The binder covers a patch of the target where exposed aromatic and aliphatic side chains sit among several acidic ones, so both greasy contacts and positive charges have something to meet. The target is the polymerase nucleotidyl transferase domain-containing protein from Armatimonadetes bacterium CG07_land_8_20_14_0_80_59_28, and the sequence used may be one domain of it. The binder is a 66-residue minibinder. The structures and the binding outcomes described here were all computed; none was measured.

Target sequence: MTATEITTVAQRFRDALTENGISVSAIYLFGSHLNGVPHRGSDIDLCVVSKCLGDDDFEDMVIINQIGKKVAAEIEAFPVSEEESKAPLDPFIAHALSKGKRIL

Starting binder sequence: MARWNVSAIIRILKEYFETIFKEFKRKFKAYAGESGSEEEEYISYRRFKMRFVDVVLEILEALEEE

Folding the sequences together gives this model.
Amino acid sequence: MTATEITTVAQRFRDALTENGISVSAIYLFGSHLNGVPHRGSDIDLCVVSKCLGDDDFEDMVIINQIGKKVAAEIEAFPVSEEESKAPLDPFIAHALSKGKRIL
Amino acid sequence: MARWNVSAIIRILKEYFETIFKEFKRKFKAYAGESGSEEEEYISYRRFKMRFVDVVLEILEALEEE
Repeated sequence: MTATEITTVAQRFRDALTENGISVSAIYLFGSHLNGVPHRGSDIDLCVVSKCLGDDDFEDMVIINQIGKKVAAEIEAFPVSEEESKAPLDPFIAHALSKGKRIL
Repeated sequence: MARWNVSAIIRILKEYFETIFKEFKRKFKAYAGESGSEEEEYISYRRFKMRFVDVVLEILEALEEE
């Protein structure tokens, strides 16, 4: 999947999240698609930054990925609060945001 | 048995994940020891959590087929 195709999918995902009451501040791409070695079955790894997320990581992950699966089966989304996006404390989030690229 | 109580199902599955997570974290820490690869272990653990969420989504979808 090309960078343009990934951005289009992310835009559709943001729109779907908004329609479900989850405002989106930013979306970061990281992982295999950022490194330019995608293959069939590769996930599109996205961090979704929102003021609506951060209270319960597990529930947030279920909700946003349920929405994302309807947009594209390849979406693998990780919820990030606005506070954590500015000062990441979780090593996974810090790694994803520092090595990733903001695409929305 | 309540077929439509999705919130209760998510809560139960979250509790199972937390139990498995405690055991996995204990074993993962013991395996990694003091190698200095702790960041890579934690990243792998977070991806494991996503795989469990994938299973939750499949369960919820299967229940909707009733």

In the starting model, two binder helices lay against the target. On helix 1, Ile10, Lys14 and Phe17 packed on target Phe58, and Lys14 also paired with target Asp56. On helix 2, Tyr42 and Arg46 met target Asp90 and Phe92, while Lys49 formed a salt bridge with target Asp57. Further along, Met50, Val53 and Leu57 covered a greasier stretch that included target Met61 and Val62, and Arg51 paired with target Glu76. Each design below changed one or two binder residues of the template, the best design so far, and replaced it only if predicted to be better.

The first design carried Phe52Ala, on helix 2, and was predicted to bind about as well as the template, which was retained. Phe52 had packed on target Phe58, and Ala52 hardly reached it. Binder Phe21 picked up a contact with the same target residue, which may have made up for the lost ring.

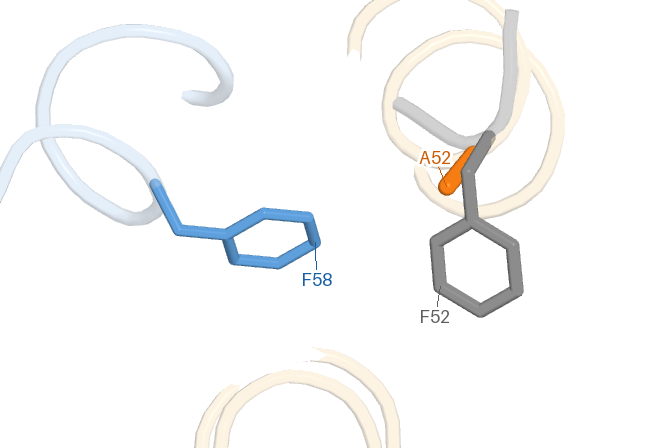
Close-up of Phe52Ala, with the old side chain in gray, the new one in orange and target Phe58 in blue. Only one of the repeated predictions is pictured each time, with dashes for its possible hydrogen bonds; the discussion ignores those that don't recur across predictions.

Tyr42Ser/Tyr45Arg, both on helix 2, brought no clear predicted change, and the template stayed. Tyr42 had hydrogen-bonded to target Asp90 and packed on Asp90, Pro91 and Phe92; Ser42 kept the hydrogen bond but packed only on Pro91. Residue 45 had no steady target contact as either Tyr or Arg. The retained hydrogen bond may have offset the lost packing, though the two changes were not tested apart.

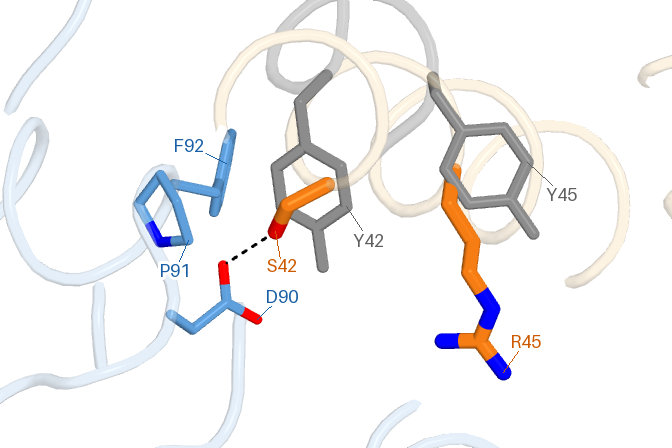
Close-up of Tyr42Ser/Tyr45Arg beside target Asp90, Pro91 and Phe92.

Leu13Phe, on helix 1, was also level with the template in silico and was not adopted. Leu13 made only slight contact with target Phe58, whereas Phe13 packed against it. The model lost the hydrogen bond between binder Tyr42 and target Asp90 at the same time, so the added aromatic contact may have been cancelled elsewhere.

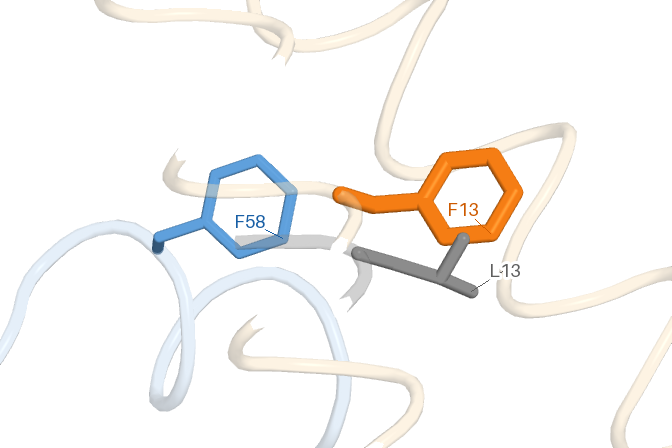
Close-up of Leu13Phe beside target Phe58.

Tyr42Pro gave neither a predicted gain nor a predicted loss, and the template again stood. Pro42 packed on target Pro91 but gave up the hydrogen bond to Asp90 and the packing on Asp90 and Phe92. The contacts do not explain why so large a reduction cost nothing; in this template, Tyr42 may simply have contributed little.

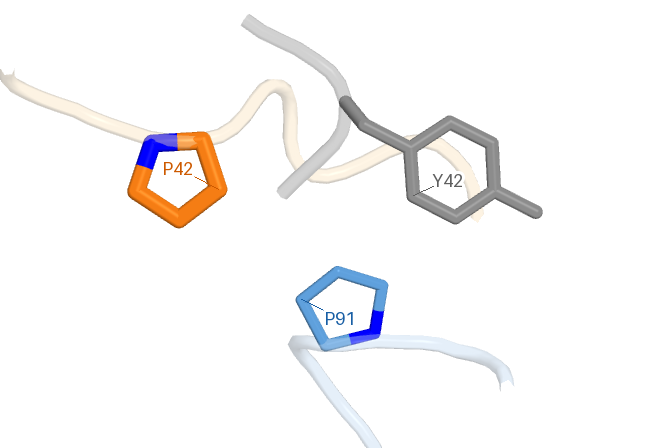
Close-up of Tyr42Pro beside target Pro91, with the old binder laid onto the new pose.

Leu57Trp, near the end of helix 2, underperformed the template in silico and was dropped. Leu57 had packed on target Val62, Asn65 and Gln66. Trp57 could not be placed with confidence, so its contacts are unknown. The much larger side chain may have been too bulky for a site that leucine filled.

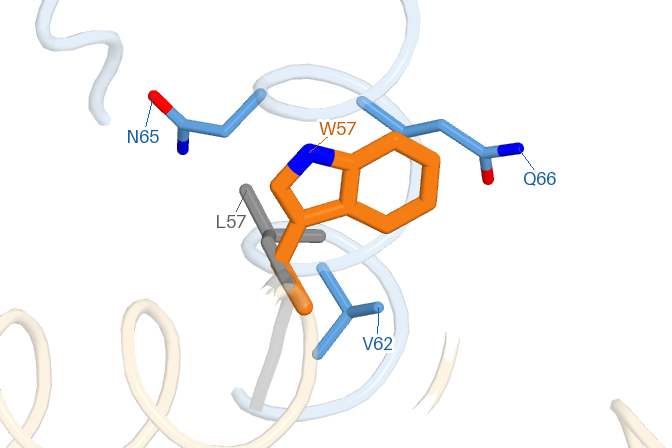
Close-up of Leu57Trp beside target Val62, Asn65 and Gln66.

Ile10Arg/Arg46Tyr, one change on each helix, outperformed the template in silico and became the new template. Arg10 exchanged packing on target Phe58 for a salt bridge with target Glu59. Arg46 had paired with target Asp57 and Asp90 and packed on Phe92; Tyr46 packed on Phe78, Asp90 and Phe92 and hydrogen-bonded to Asp90. Binder Phe17 also gained contacts with target Asp57 and Met61, while Tyr42 lost its contacts with Asp90. A new charge pair at one site and an aromatic ring among aromatic neighbors at the other are both plausible sources of the gain, but the design does not show how much each contributed.

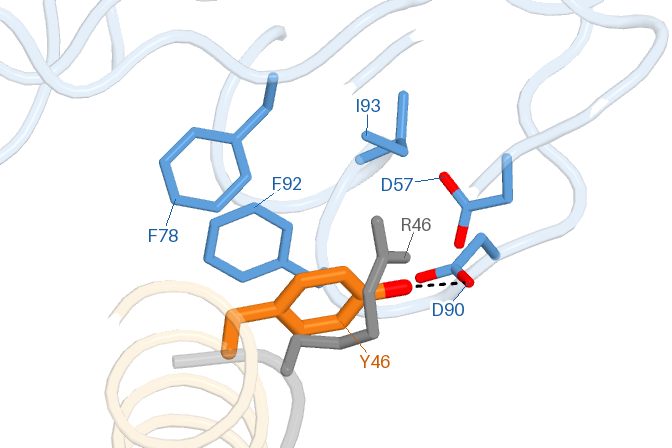
Close-up of Arg46Tyr beside target Asp57, Phe78, Asp90, Phe92 and Ile93.

Arg10Ala/Tyr46Ser changed the same two positions again and was expected to be a weaker binder, so the template was kept. Ala10 lost the salt bridge with target Glu59 and only grazed Phe58. Ser46 still packed on target Phe92 but lost Phe78 and Asp90, including the hydrogen bond. Both replacements were small side chains with less to offer, which may account for the loss, although its division between them is unknown.

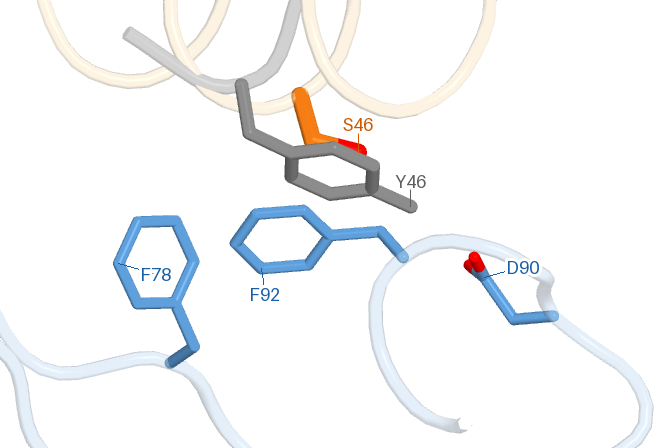
Close-up of Tyr46Ser beside target Phe78, Asp90 and Phe92.

Asp54His, on helix 2, led to a predicted loss, and the template was unchanged. Asp54 sat close to target Glu76, an apparently unfavorable pairing of like charges. His54 removed that clash but made little contact with Glu76, and the neighboring salt bridge between binder Arg51 and Glu76 disappeared. Losing that bridge may have outweighed the relief of repulsion.

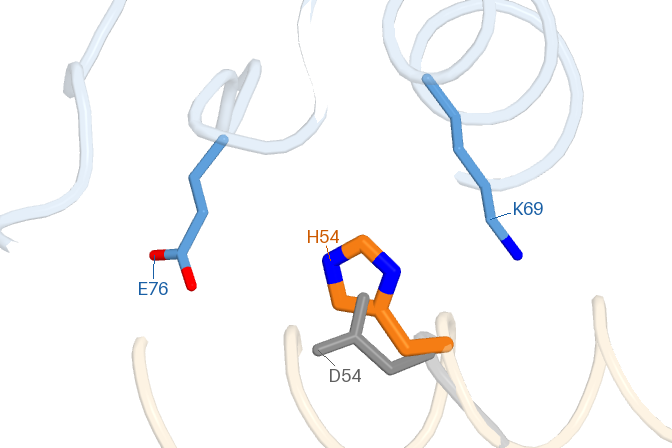
Close-up of Asp54His beside target Lys69 and Glu76.

Phe17Lys, on helix 1, was predicted to bind less well than the template and was not carried forward. Phe17 had packed on target Asp57, Phe58 and Met61, while Lys17 made no steady contact with the target and the binder adopted a different pose. A flexible, charged side chain is probably a poor substitute for an aromatic ring against Phe58 and Met61, though the shifted pose prevents a contact-by-contact comparison.

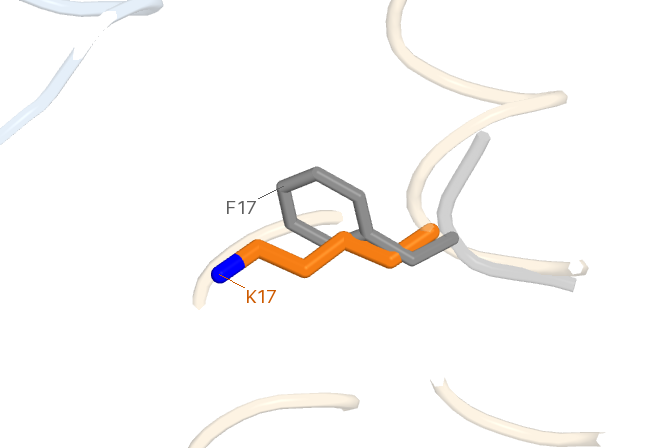
Close-up of Phe17Lys, with the old binder laid onto the new pose and no target residue close enough to be drawn.

Tyr46Phe, on helix 2, outperformed the template in silico by a large margin and became the new template. Tyr46 had packed on target Phe78, Asp90 and Phe92 and hydrogen-bonded to Asp90. Phe46 gave up the contacts with Asp90, kept Phe78 and Phe92, and added Phe30 and Ala96. Binder Phe24, Lys25 and Phe28 also came to pack on Phe92. The likely reason is that a ring without a polar hydroxyl suits this largely hydrophobic pocket better.

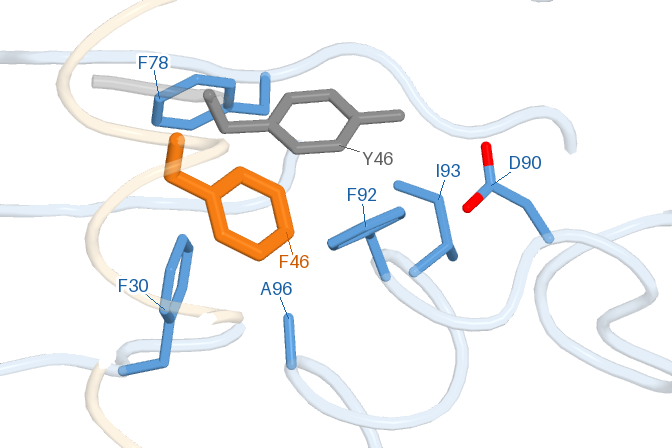
Close-up of Tyr46Phe beside target Phe30, Phe78, Asp90, Phe92, Ile93 and Ala96.

Phe46Leu, at the same position, brought a predicted loss, and Phe46 was retained. Leu46 still packed on target Phe30, Phe78 and Phe92 but no longer on Ala96, and binder Lys49 lost its contact with Phe78. Leucine is hydrophobic too, so the difference may lie in the flat aromatic surface that phenylalanine offers its aromatic neighbors.

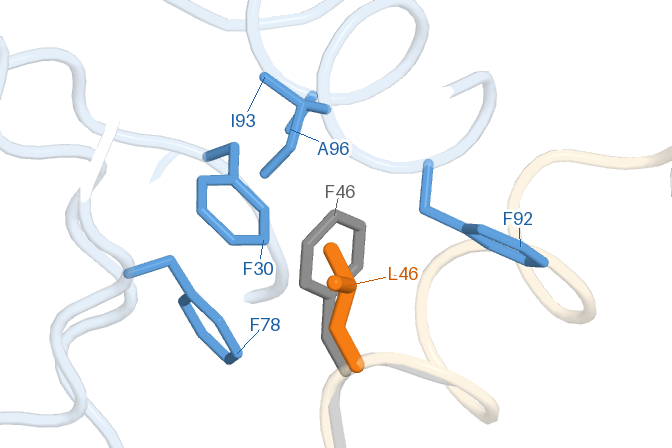
Close-up of Phe46Leu beside target Phe30, Phe78, Phe92, Ile93 and Ala96.

Gly36Tyr/Tyr45Lys, one change in the loop and one on helix 2, was expected to be a far weaker binder, and the template stayed in place. Residue 36 had no steady target contact before or after. Tyr45, which in this template packed on target Phe92, became a lysine without steady contact. Binder Phe24 and Lys25 also lost their packing on Phe92, and Lys25 lost its salt bridge with Asp90. Loss of the aromatic contact at 45 may have contributed, but an effect of Tyr36 on the loop cannot be excluded.

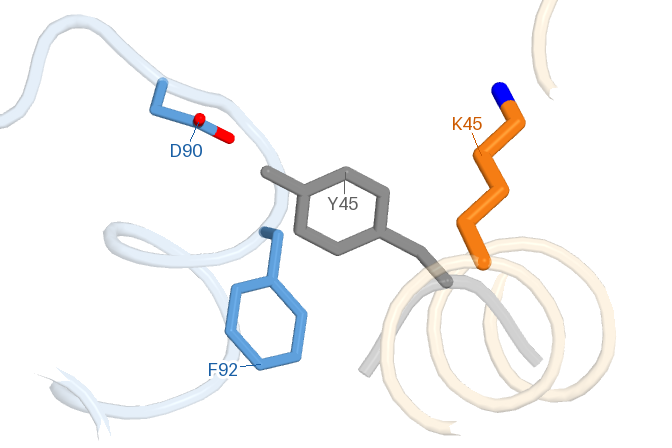
Close-up of Tyr45Lys beside target Asp90 and Phe92.

Leu13His, on helix 1, produced a large predicted loss and was rejected. In this template Leu13 packed on target Phe58; the position of His13 could not be modelled with confidence. A more polar side chain probably suits this greasy contact less well than leucine, or than the phenylalanine tried there earlier.

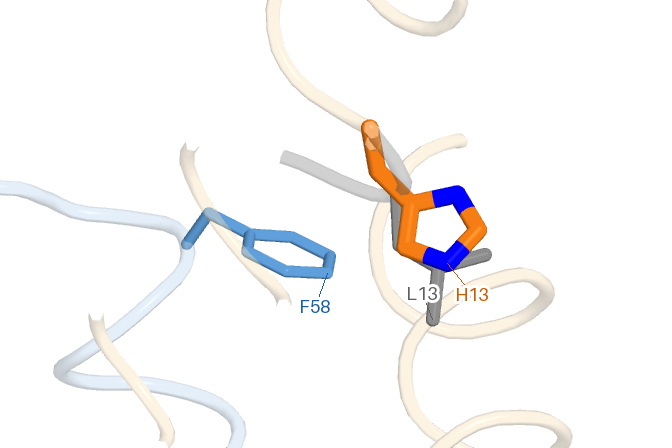
Close-up of Leu13His beside target Phe58.

Tyr42Ser/Lys49Met, both on helix 2, greatly underperformed the template in silico, which therefore stood. Tyr42 had packed on target Phe92 and His95, while Lys49 had paired with Asp57 and packed on Met61 and Phe78. Neither new side chain was placed with confidence. Methionine cannot replace lysine's charge opposite Asp57, and serine offers little surface to Phe92, so either change could have done the damage.

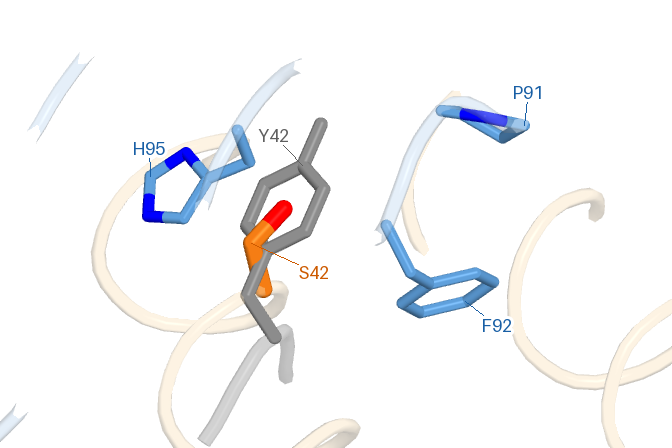
Close-up of Tyr42Ser beside target Pro91, Phe92 and His95, with the variant laid onto the earlier design's pose.

Glu39Asp/Tyr42Arg, again on helix 2, also carried a large predicted loss and left the template as it was. Asp39 preserved the hydrogen bond that Glu39 had made to target His95. Arg42 hydrogen-bonded to and packed on His95 but no longer touched Phe92, and binder Phe24 lost Phe92 as well. The weaker cover over Phe92 is a plausible cause, although the two changes were made together.

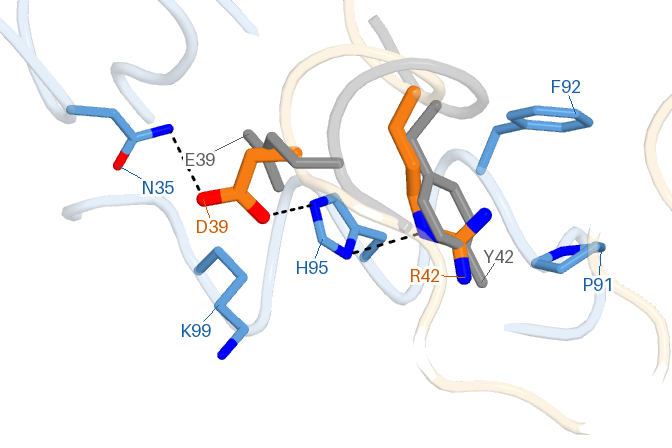
Close-up of Glu39Asp/Tyr42Arg beside target Asn35, Pro91, Phe92, His95 and Lys99.

Met50Lys, on helix 2, was predicted to perform on a par with the template and was not adopted. Lys50 packed on the same target residues as Met50 had: Asn65, Glu76 and Phe78. Lysine's long carbon chain can probably stand in for methionine here, and its positive charge is compatible with nearby Glu76.

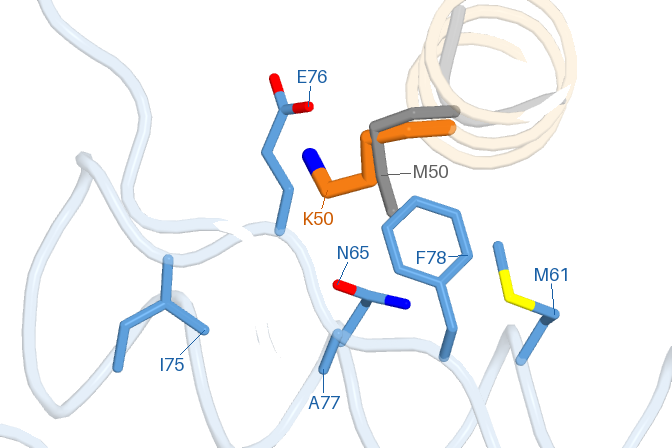
Close-up of Met50Lys beside target Met61, Asn65, Ile75, Glu76, Ala77 and Phe78.

The best design overall was therefore the one that introduced Tyr46Phe. It differed from the starting binder by Ile10Arg and Arg46Phe, and was predicted to be a far stronger binder than that start.

Final binder sequence: MARWNVSAIRRILKEYFETIFKEFKRKFKAYAGESGSEEEEYISYFRFKMRFVDVVLEILEALEEE

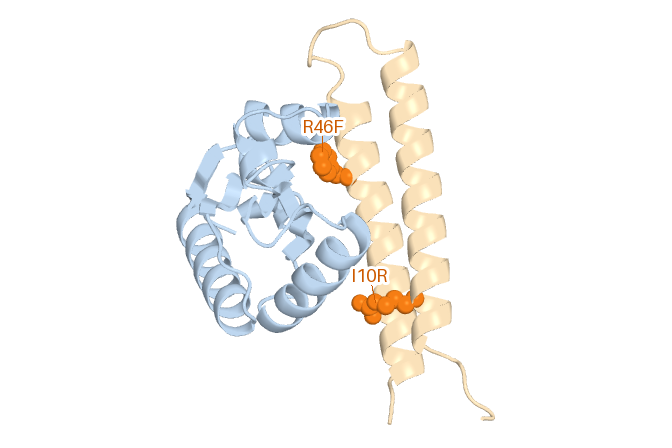
The whole final complex, with the target in pale blue, the binder in pale orange and the side chains that differ from the start as orange spheres.

Taken together, the predictions favored a binder that set aromatic side chains against target Phe92 and its neighbors and placed positive charges opposite the acidic residues around them. Position 46 was the clearest case: phenylalanine was preferred to both tyrosine and leucine in single changes, so the pocket formed by Phe30, Phe78, Phe92 and Ala96 appeared to want a ring without a polar group.

On helix 1, position 17 favored phenylalanine over lysine, and position 13 called for a hydrophobic side chain against Phe58, with leucine and phenylalanine level in the starting template and histidine much worse later. Arg10 could pair with Glu59, but it was only ever changed alongside residue 46, so its own value remains uncertain.

On helix 2, leucine was preferred to tryptophan at 57, and position 50 accepted methionine or lysine. Asp54 was better left alone despite its closeness to Glu76. Position 42 tolerated serine, in a paired change, and proline in the starting template; once Phe46 was in place, designs with serine or arginine there fared much worse, but each carried a second change. Tyr45 and Lys49 likewise seem worth keeping for their contacts with Phe92 and Asp57, though neither was tested alone. The predictions therefore advise against thinning the aromatic cover over Phe92, putting polar or charged groups against Phe58, or giving up a salt bridge without a replacement.